Designing a minibinder for a YwqK family antitoxin

How can a small protein grip a stretch of β-sheet where charged and greasy side chains lie side by side? Polar groups that give up water need new partners, while nonpolar ones need a snug cover. This is the problem posed by the target, a YwqK family antitoxin from a Chitinophaga toxin-antitoxin system.

Target sequence: MTKYSRLLSGLSLLSLTTGAWSCTDTVAPNRQLLRQVMREENGSIRWKVYGFSDDPNKEKVEVYFTNGKVKEVFFRHYGHKEGPGTVFYENGTLSETGHWHEDNRVGEFRYYRQDGKLECVQYFGLIGESIEPR

The starting binder has 71 residues and meets the target with its first strand, the loops on either side and its second helix.

Starting sequence: QSLENYLLQGTLPSDGTAIFKVNGKEILKVKVDKKNFDAVQEELRKYLKENYGDDAVMVLDSMMEVFRKYV

Predicted starting complex, target first:
């Protein structure tokens, strides 16, 4: 983080007005930038990676089923899973939600059946250790 | 120099041949295996560093780490 953000004098005079007349000169915070696409040989997308204009160390990853629906969405910070993560079934319904910290599951994770009913809730500590909720 | 817009594209191999593109332009089409993987990655790193800067190299490295599992 400190390698890039400390020298941003780009918040200069170019941002004094509405972005309509000089949209190319204004960088909006948290703007997603498609950075990577990986495909199967048949052209189907396997995953996409987005960067963020205000944090070069943050990434959003979207993984796809062969039917074109989203399989998984998660974030990375400095190359490690960080923040919310979501997994879907092939029919598009929710399978799993939770949060990550430095590649470890943390806090509450919810697991769902394919019909949408909540199946299980699991709790994780700060380093991903499983915690009995009972 | 990190202001250049870039989109790195790759195709997972079916016969060991991978295609890499930047902004739709093919920059490398090569058979990739465990023996030459690092050499392929180094060639791509040099191209991206010279044309798009260090941020693009970081994106490539992340992509290649995952890609290695498919080779």
């Amino acid at each position: 983080m400190t390698k890039y953000s400390r020298l941003l004098s780009g918040l200069s005079l170019l941002s004094l007005t509405t972005g309509a007349w000089s949209c190319t000169d204004t960088v909006a915070p948290n703007r997603q930038l498609l950075r990577q696409v990986m495909r199967e040989e048949n052209g189907s997308i396997r995953w996409k990676v987005y960067g963020f204009s205000d944090d070069p160390n943050k990434e959003k990853v979207e993984v796809y089923f062969t039917n074109g629906k989203v399989k998984e969405v998660f974030f990375r910070h400095y190359g490690h899973k960080e923040g919310p993560g979501t997994v879907f079934y092939e029919n598009g319904t929710l399978s799993e939600t939770g949060h990550w910290h430095e590649d470890n599951r943390v806090g509450e994770f919810r697991y769902y059946r394919q019909d949408g009913k909540l199946e299980c809730v699991q709790y994780f500590g700060l380093i991903g250790e499983s915690i009995e909720p009972r | 120099q990190s202001l250049e817009n870039y989109l790195l594209q790759g195709t997972l191999p079916s016969d060991g041949t991978a295609i890499f593109k930047v902004n739709g332009k093919e920059i490398l089409k090569v058979k990739v295996d465990k023996k030459n993987f690092d050499a392929v990655q180094e060639e791509l790193r040099k191209y991206l560093k010279e044309n798009y800067g260090d941020d693009a190299v970081m994106v490539l490295d992340s992509m290649m780490e995952v890609f290695r599992k498919y080779v």

All structures and changes in binding described here come from computation, not measurement.

1. Binder A39, in the first helix, has no steady contact with the target. What does A39S do? The mutant ranks lower than the starting design, and no reliable bound structure emerges. The contacts do not explain this, though serine suits helices less well than alanine and may weaken the fold.

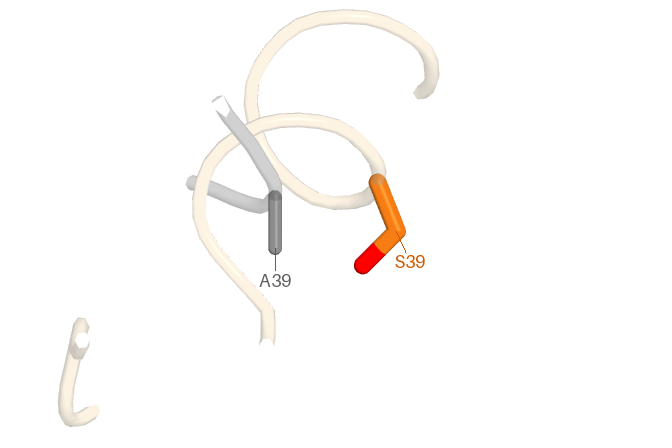
The A39S site, with the old side chain gray and the new one orange; target residues, blue in close-ups, are too distant to appear here. Here and below, any dashes link polar atoms that lie close in one sampled model; the text follows the consensus of the predictions, so the two can differ.

2. Binder N5, in the loop before the strand, only grazes target R35. How does N5D fare? It is predicted to bind worse, and its placement on the target is uncertain. An acid near an arginine looks attractive, but proximity alone does not guarantee a salt bridge.

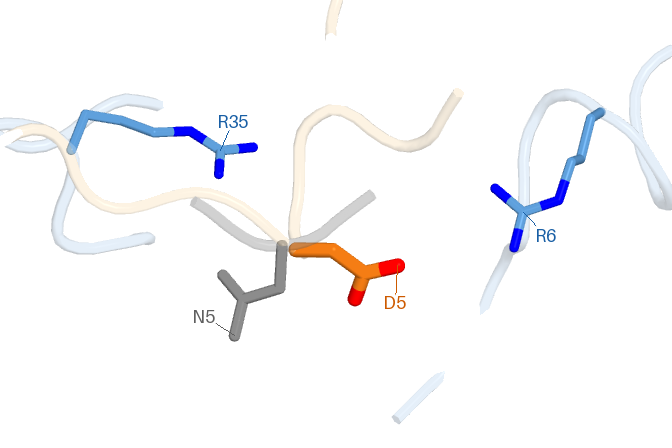
N5D beside target R6 and R35.

3. Binder L7, in the same loop, rests on target L34, R35 and Q36. Strand residue L12 lies against target M38, R46 and W47 and pairs backbones with R39, while loop residue S14 hydrogen-bonds to target E41. What follows from L7M, L12A and S14E together? The mutant underperforms in silico, with no dependable pose. Alanine may cover too little, or glutamate may repel E41, but the effects cannot be separated.

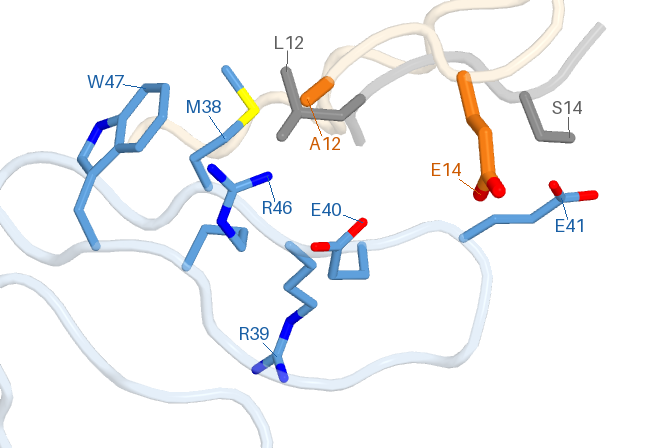
L12A and S14E laid onto the earlier design's pose, near target M38, R39, E41, R46 and W47.

4. What if L7F alone alters the binder's contact with target L34, R35 and Q36? This mutant comes out behind in the prediction and cannot be placed with confidence. A broad, rigid ring may fit poorly where leucine sits.

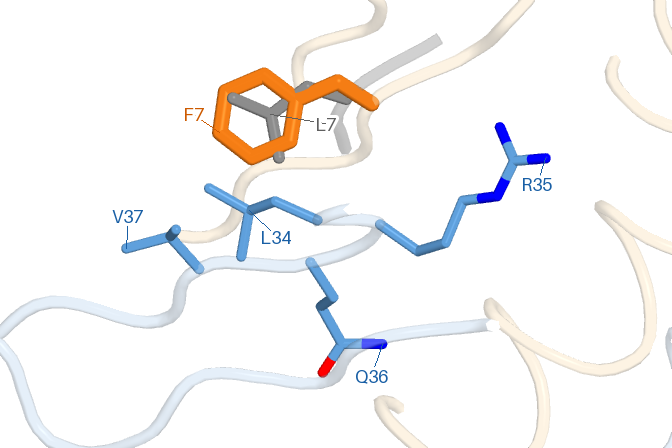
L7F with target L34, R35, Q36 and V37.

5. Binder F67, in the second helix, leans on target M38. Does F67L change the ranking? It ranks about the same, so the starting design remains the best so far. Leucine only brushes M38 and the binder shifts, which suggests that close contact from this ring is dispensable.

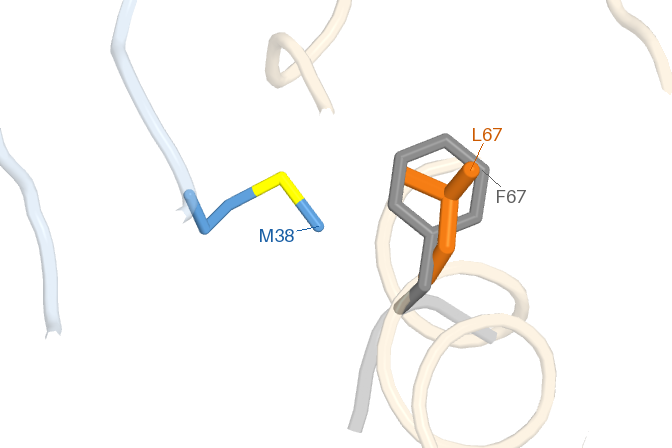
F67L next to target M38.

6. Its helix neighbor V66 sits against target W47. What happens with V66D? The mutant is predicted to bind far better and becomes the best design so far. Aspartate keeps the W47 contact and adds a salt bridge to target R76, while binder S62 gains a hydrogen bond to target E59. The likely advantage is that a carboxylate answers a nearby positive charge to which valine offers nothing.

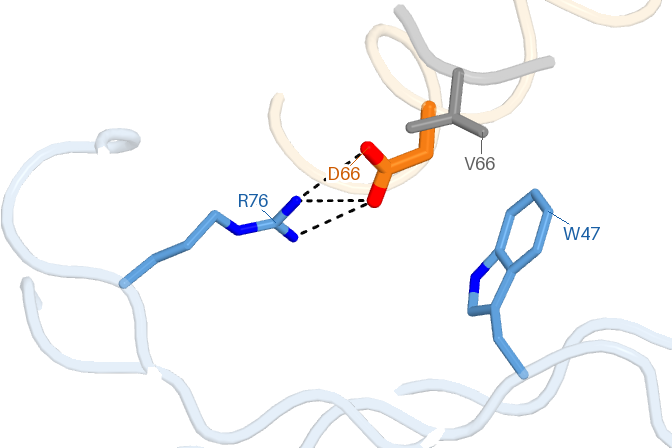
V66D with target W47 and R76.

7. With D66 in place, binder L12 still touches target M38, R46 and W47 and bonds to the R39 backbone. In the second helix, V59 contacts target R35 and Q36, and S62 hydrogen-bonds to target E59 and R76. How do L12V, V59A and S62K perform together? They rank far lower, leaving no trustworthy pose. Lysine may be repelled by R76, and the two smaller side chains may leave gaps, but no single substitution can be blamed.

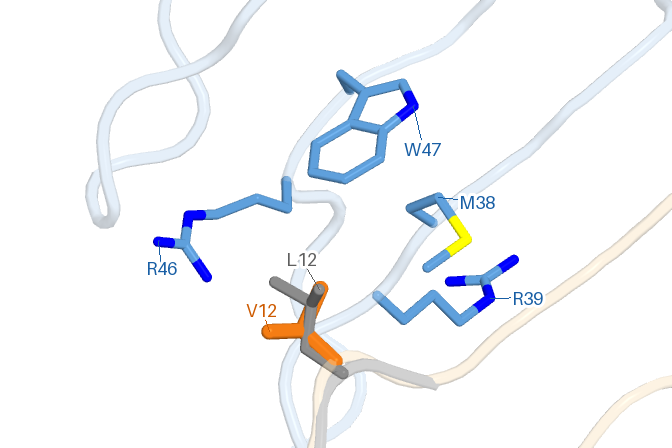
L12V near target M38, R39, R46 and W47.

8. Besides touching target R35 and Q36, binder V59 has a backbone hydrogen bond with Q36. What does V59W bring? It underperforms the best design so far in silico. Tryptophan keeps that bond and spreads across target R35, V49, G51 and E59, but binder S62 loses its hydrogen bond to target R76. The bulky ring probably disturbs the adjoining polar network.

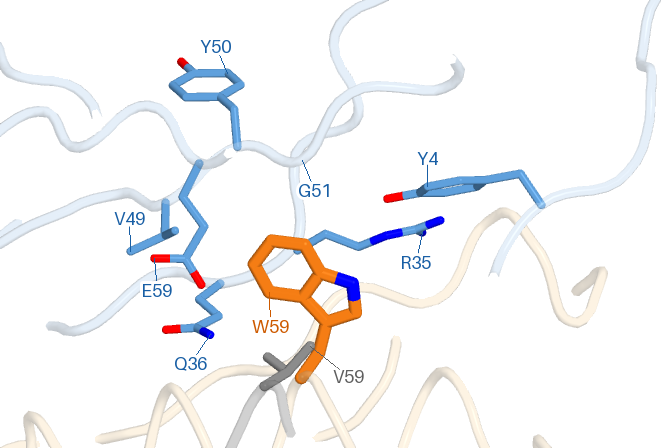
V59W among target R35, Q36, V49, G51 and E59.

9. Binder G10, in the strand, forms backbone-to-backbone hydrogen bonds with target V37 and R39. Where does G10N land? It comes out far behind in the prediction. Those bonds survive and asparagine meets target M38, but the pose shifts, and binder V59 and M63 lose their packing against target Q36 and M38, respectively. Glycine seems to leave room for strand and helix to settle on the target together.

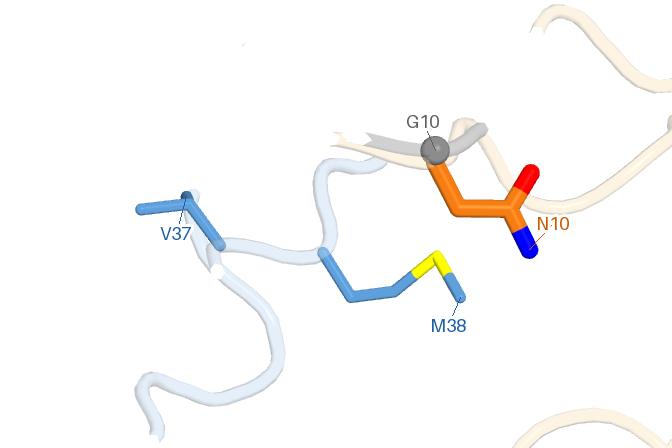
G10N near target V37 and M38, with the old binder laid onto the new pose.

10. In the binder's loops, N5 skims target R35, L7 lies along L34 through V37, and S14 hydrogen-bonds to E41. What is the effect of N5V, L7M and S14A? Predicted binding is far worse, and the bound arrangement is unresolved. Alanine lacks serine's hydrogen-bonding hydroxyl, a plausible cost, though either other substitution could contribute.

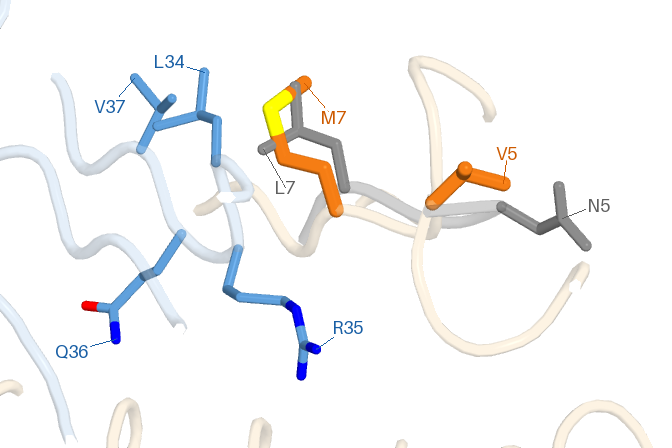
L7M and N5V with target L34, R35, Q36 and V37.

11. Binder loop residue E4 lightly touches target L33 and R35, strand residue Q9 just reaches V37, and S14 bonds to E41. How does a mutant with E4D, Q9M and S14N compare? It ranks far lower. None of the new residues holds a steady contact, the pose moves, and binder L7 slips off target V37. Losing the E41 bond may loosen one end of the strand, but that cause is not isolated.

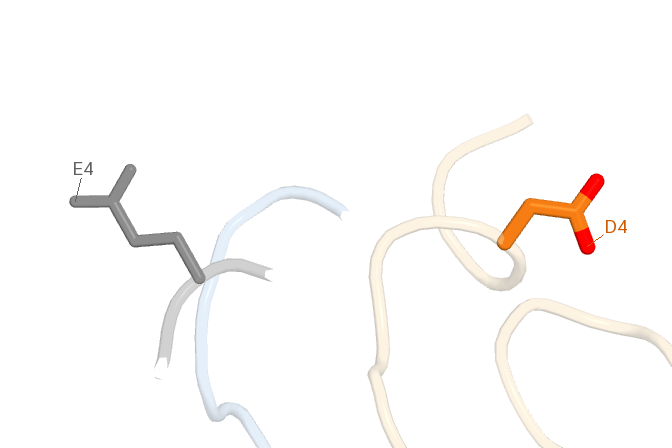
E4D, with the old binder laid onto the new pose and no target residue near enough to draw.

12. In the binder's strand, Q9 grazes target V37 and P13 has no steady partner, while D55 in the second helix brushes target P56. What comes of Q9E, P13K and D55E? The mutant outperforms the best design so far in silico, and all three are carried forward. E9 forms a salt bridge with target R39, K13 rests on target E41, and E55 makes no lasting contact. Binder S14 adds a backbone hydrogen bond to E41, although L12 loses its packing against target M38, R46 and W47. Better charge matching along the strand plausibly outweighs that loss, but the credit belongs to the set.

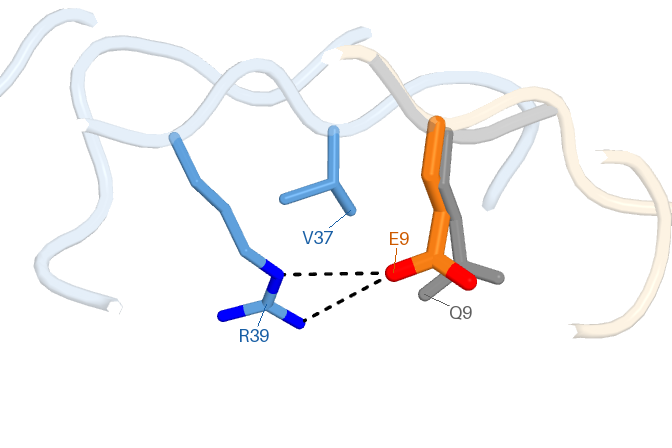
Q9E with target V37 and R39.

13. Binder Y6, in the loop before the strand, has a backbone hydrogen bond with target R35. Does removing its hydroxyl through Y6F matter? The mutant is predicted to bind better and takes over as the best design so far. The backbone bond persists, binder M58 now meets target P56, and S62 gains a hydrogen bond to target Q36. The local contact does not explain the gain, which may reflect a subtle reseating of the helix.

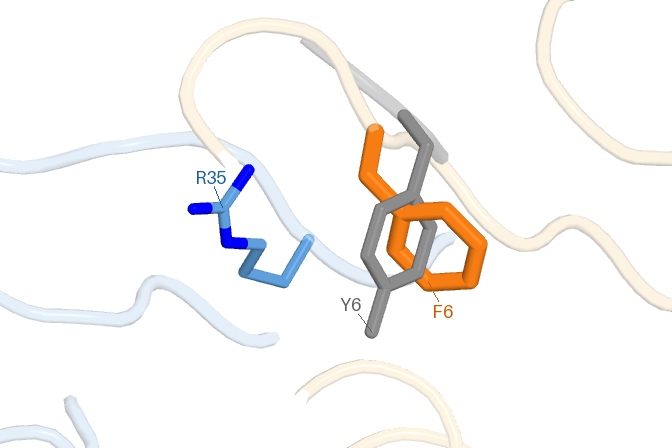
Y6F beside target R35.

14. Binder M63, in the second helix, covers target Q36 and M38. How does M63F rank? It comes out about level and is not kept. The ring retains both contacts and reaches target W47, while binder V59 stops packing against Q36, so gain and loss may cancel.

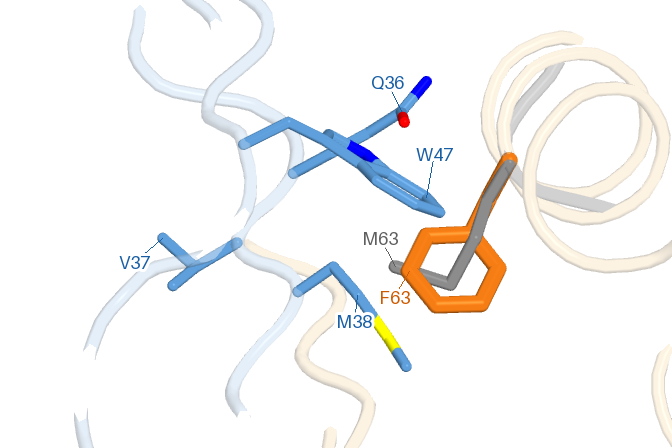
M63F with target Q36, V37, M38 and W47.

15. Binder E55, in the same helix, now makes glancing contact with target R35 and P56. What does E55F do? Predicted binding is essentially unchanged, and glutamate stays. Phenylalanine settles against R35, but binder Y70 loses its packing against target R46, perhaps another even trade.

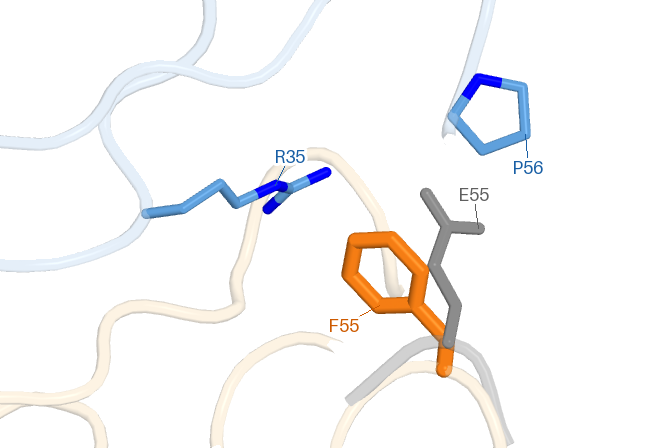
E55F near target R35 and P56.

16. Binder F6 has its backbone bond to target R35, E9 pairs with R39, and K13 lies against E41. What results from F6L, E9I and K13I? The mutant falls far behind in the prediction and is set aside. It adopts a different pose, in which L6 keeps the backbone bond, I9 merely skims target L34 and R35, and I13 contacts R39 and E41. Stripping two charges from a strand that faces charged partners is a likely cause, though the substitutions are not tested separately.

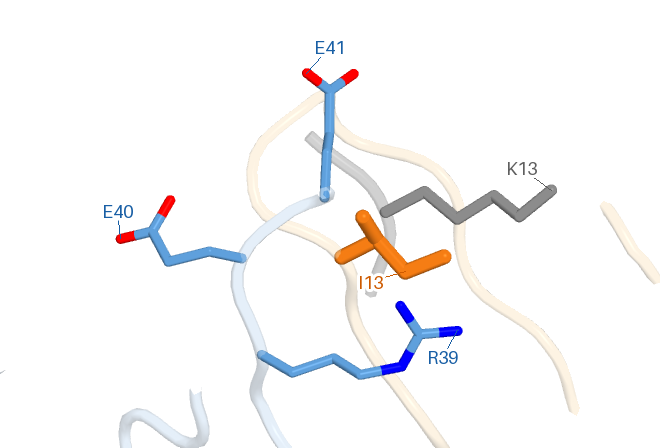
K13I near target R39, E40 and E41, with the old binder laid onto the new pose.

The best design overall is mutant 13, which carries Y6F, Q9E, P13K, D55E and V66D. It is predicted to bind far better than the starting design, and its interface is modelled with confidence.

Final sequence: QSLENFLLEGTLKSDGTAIFKVNGKEILKVKVDKKNFDAVQEELRKYLKENYGDEAVMVLDSMMEDFRKYV

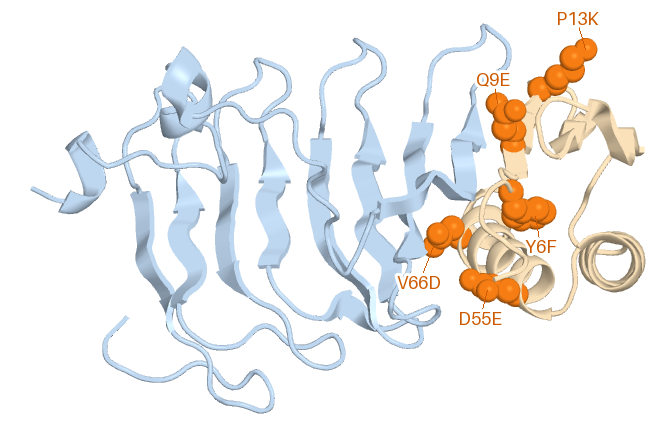
The whole final complex, with the target pale blue, the binder pale orange and side chains that differ from the start as orange spheres.

What does this target want from a binder? The predictions favor a strand whose backbone, at binder L8, G10 and L12, pairs with target R35, V37 and R39, with glycine at position 10. Around that strand they favor phenylalanine over tyrosine at 6 and leucine over phenylalanine at 7. An acid at 9 facing target R39, and lysine at 13 and serine at 14 facing target E41, also appear useful, though that evidence comes only from combined substitutions.

On the binder's second helix, the clearest preference is aspartate at 66, beside target W47 and R76. Serine at 62 bonds to target Q36, E59 and R76, and compact valine at 59 covers R35 and Q36. Binder positions 55, 63 and 67 tolerate the nonpolar replacements tried, without predicted gain.

The predictions argue against crowding binder positions 7, 10 or 59, and against combinations that remove the strand's charges or replace S14. Even positions with little or no contact deserve care, as N5D and A39S show. Overall, they favor matching the target's charges while keeping strand and helix seated together over simply adding nonpolar bulk.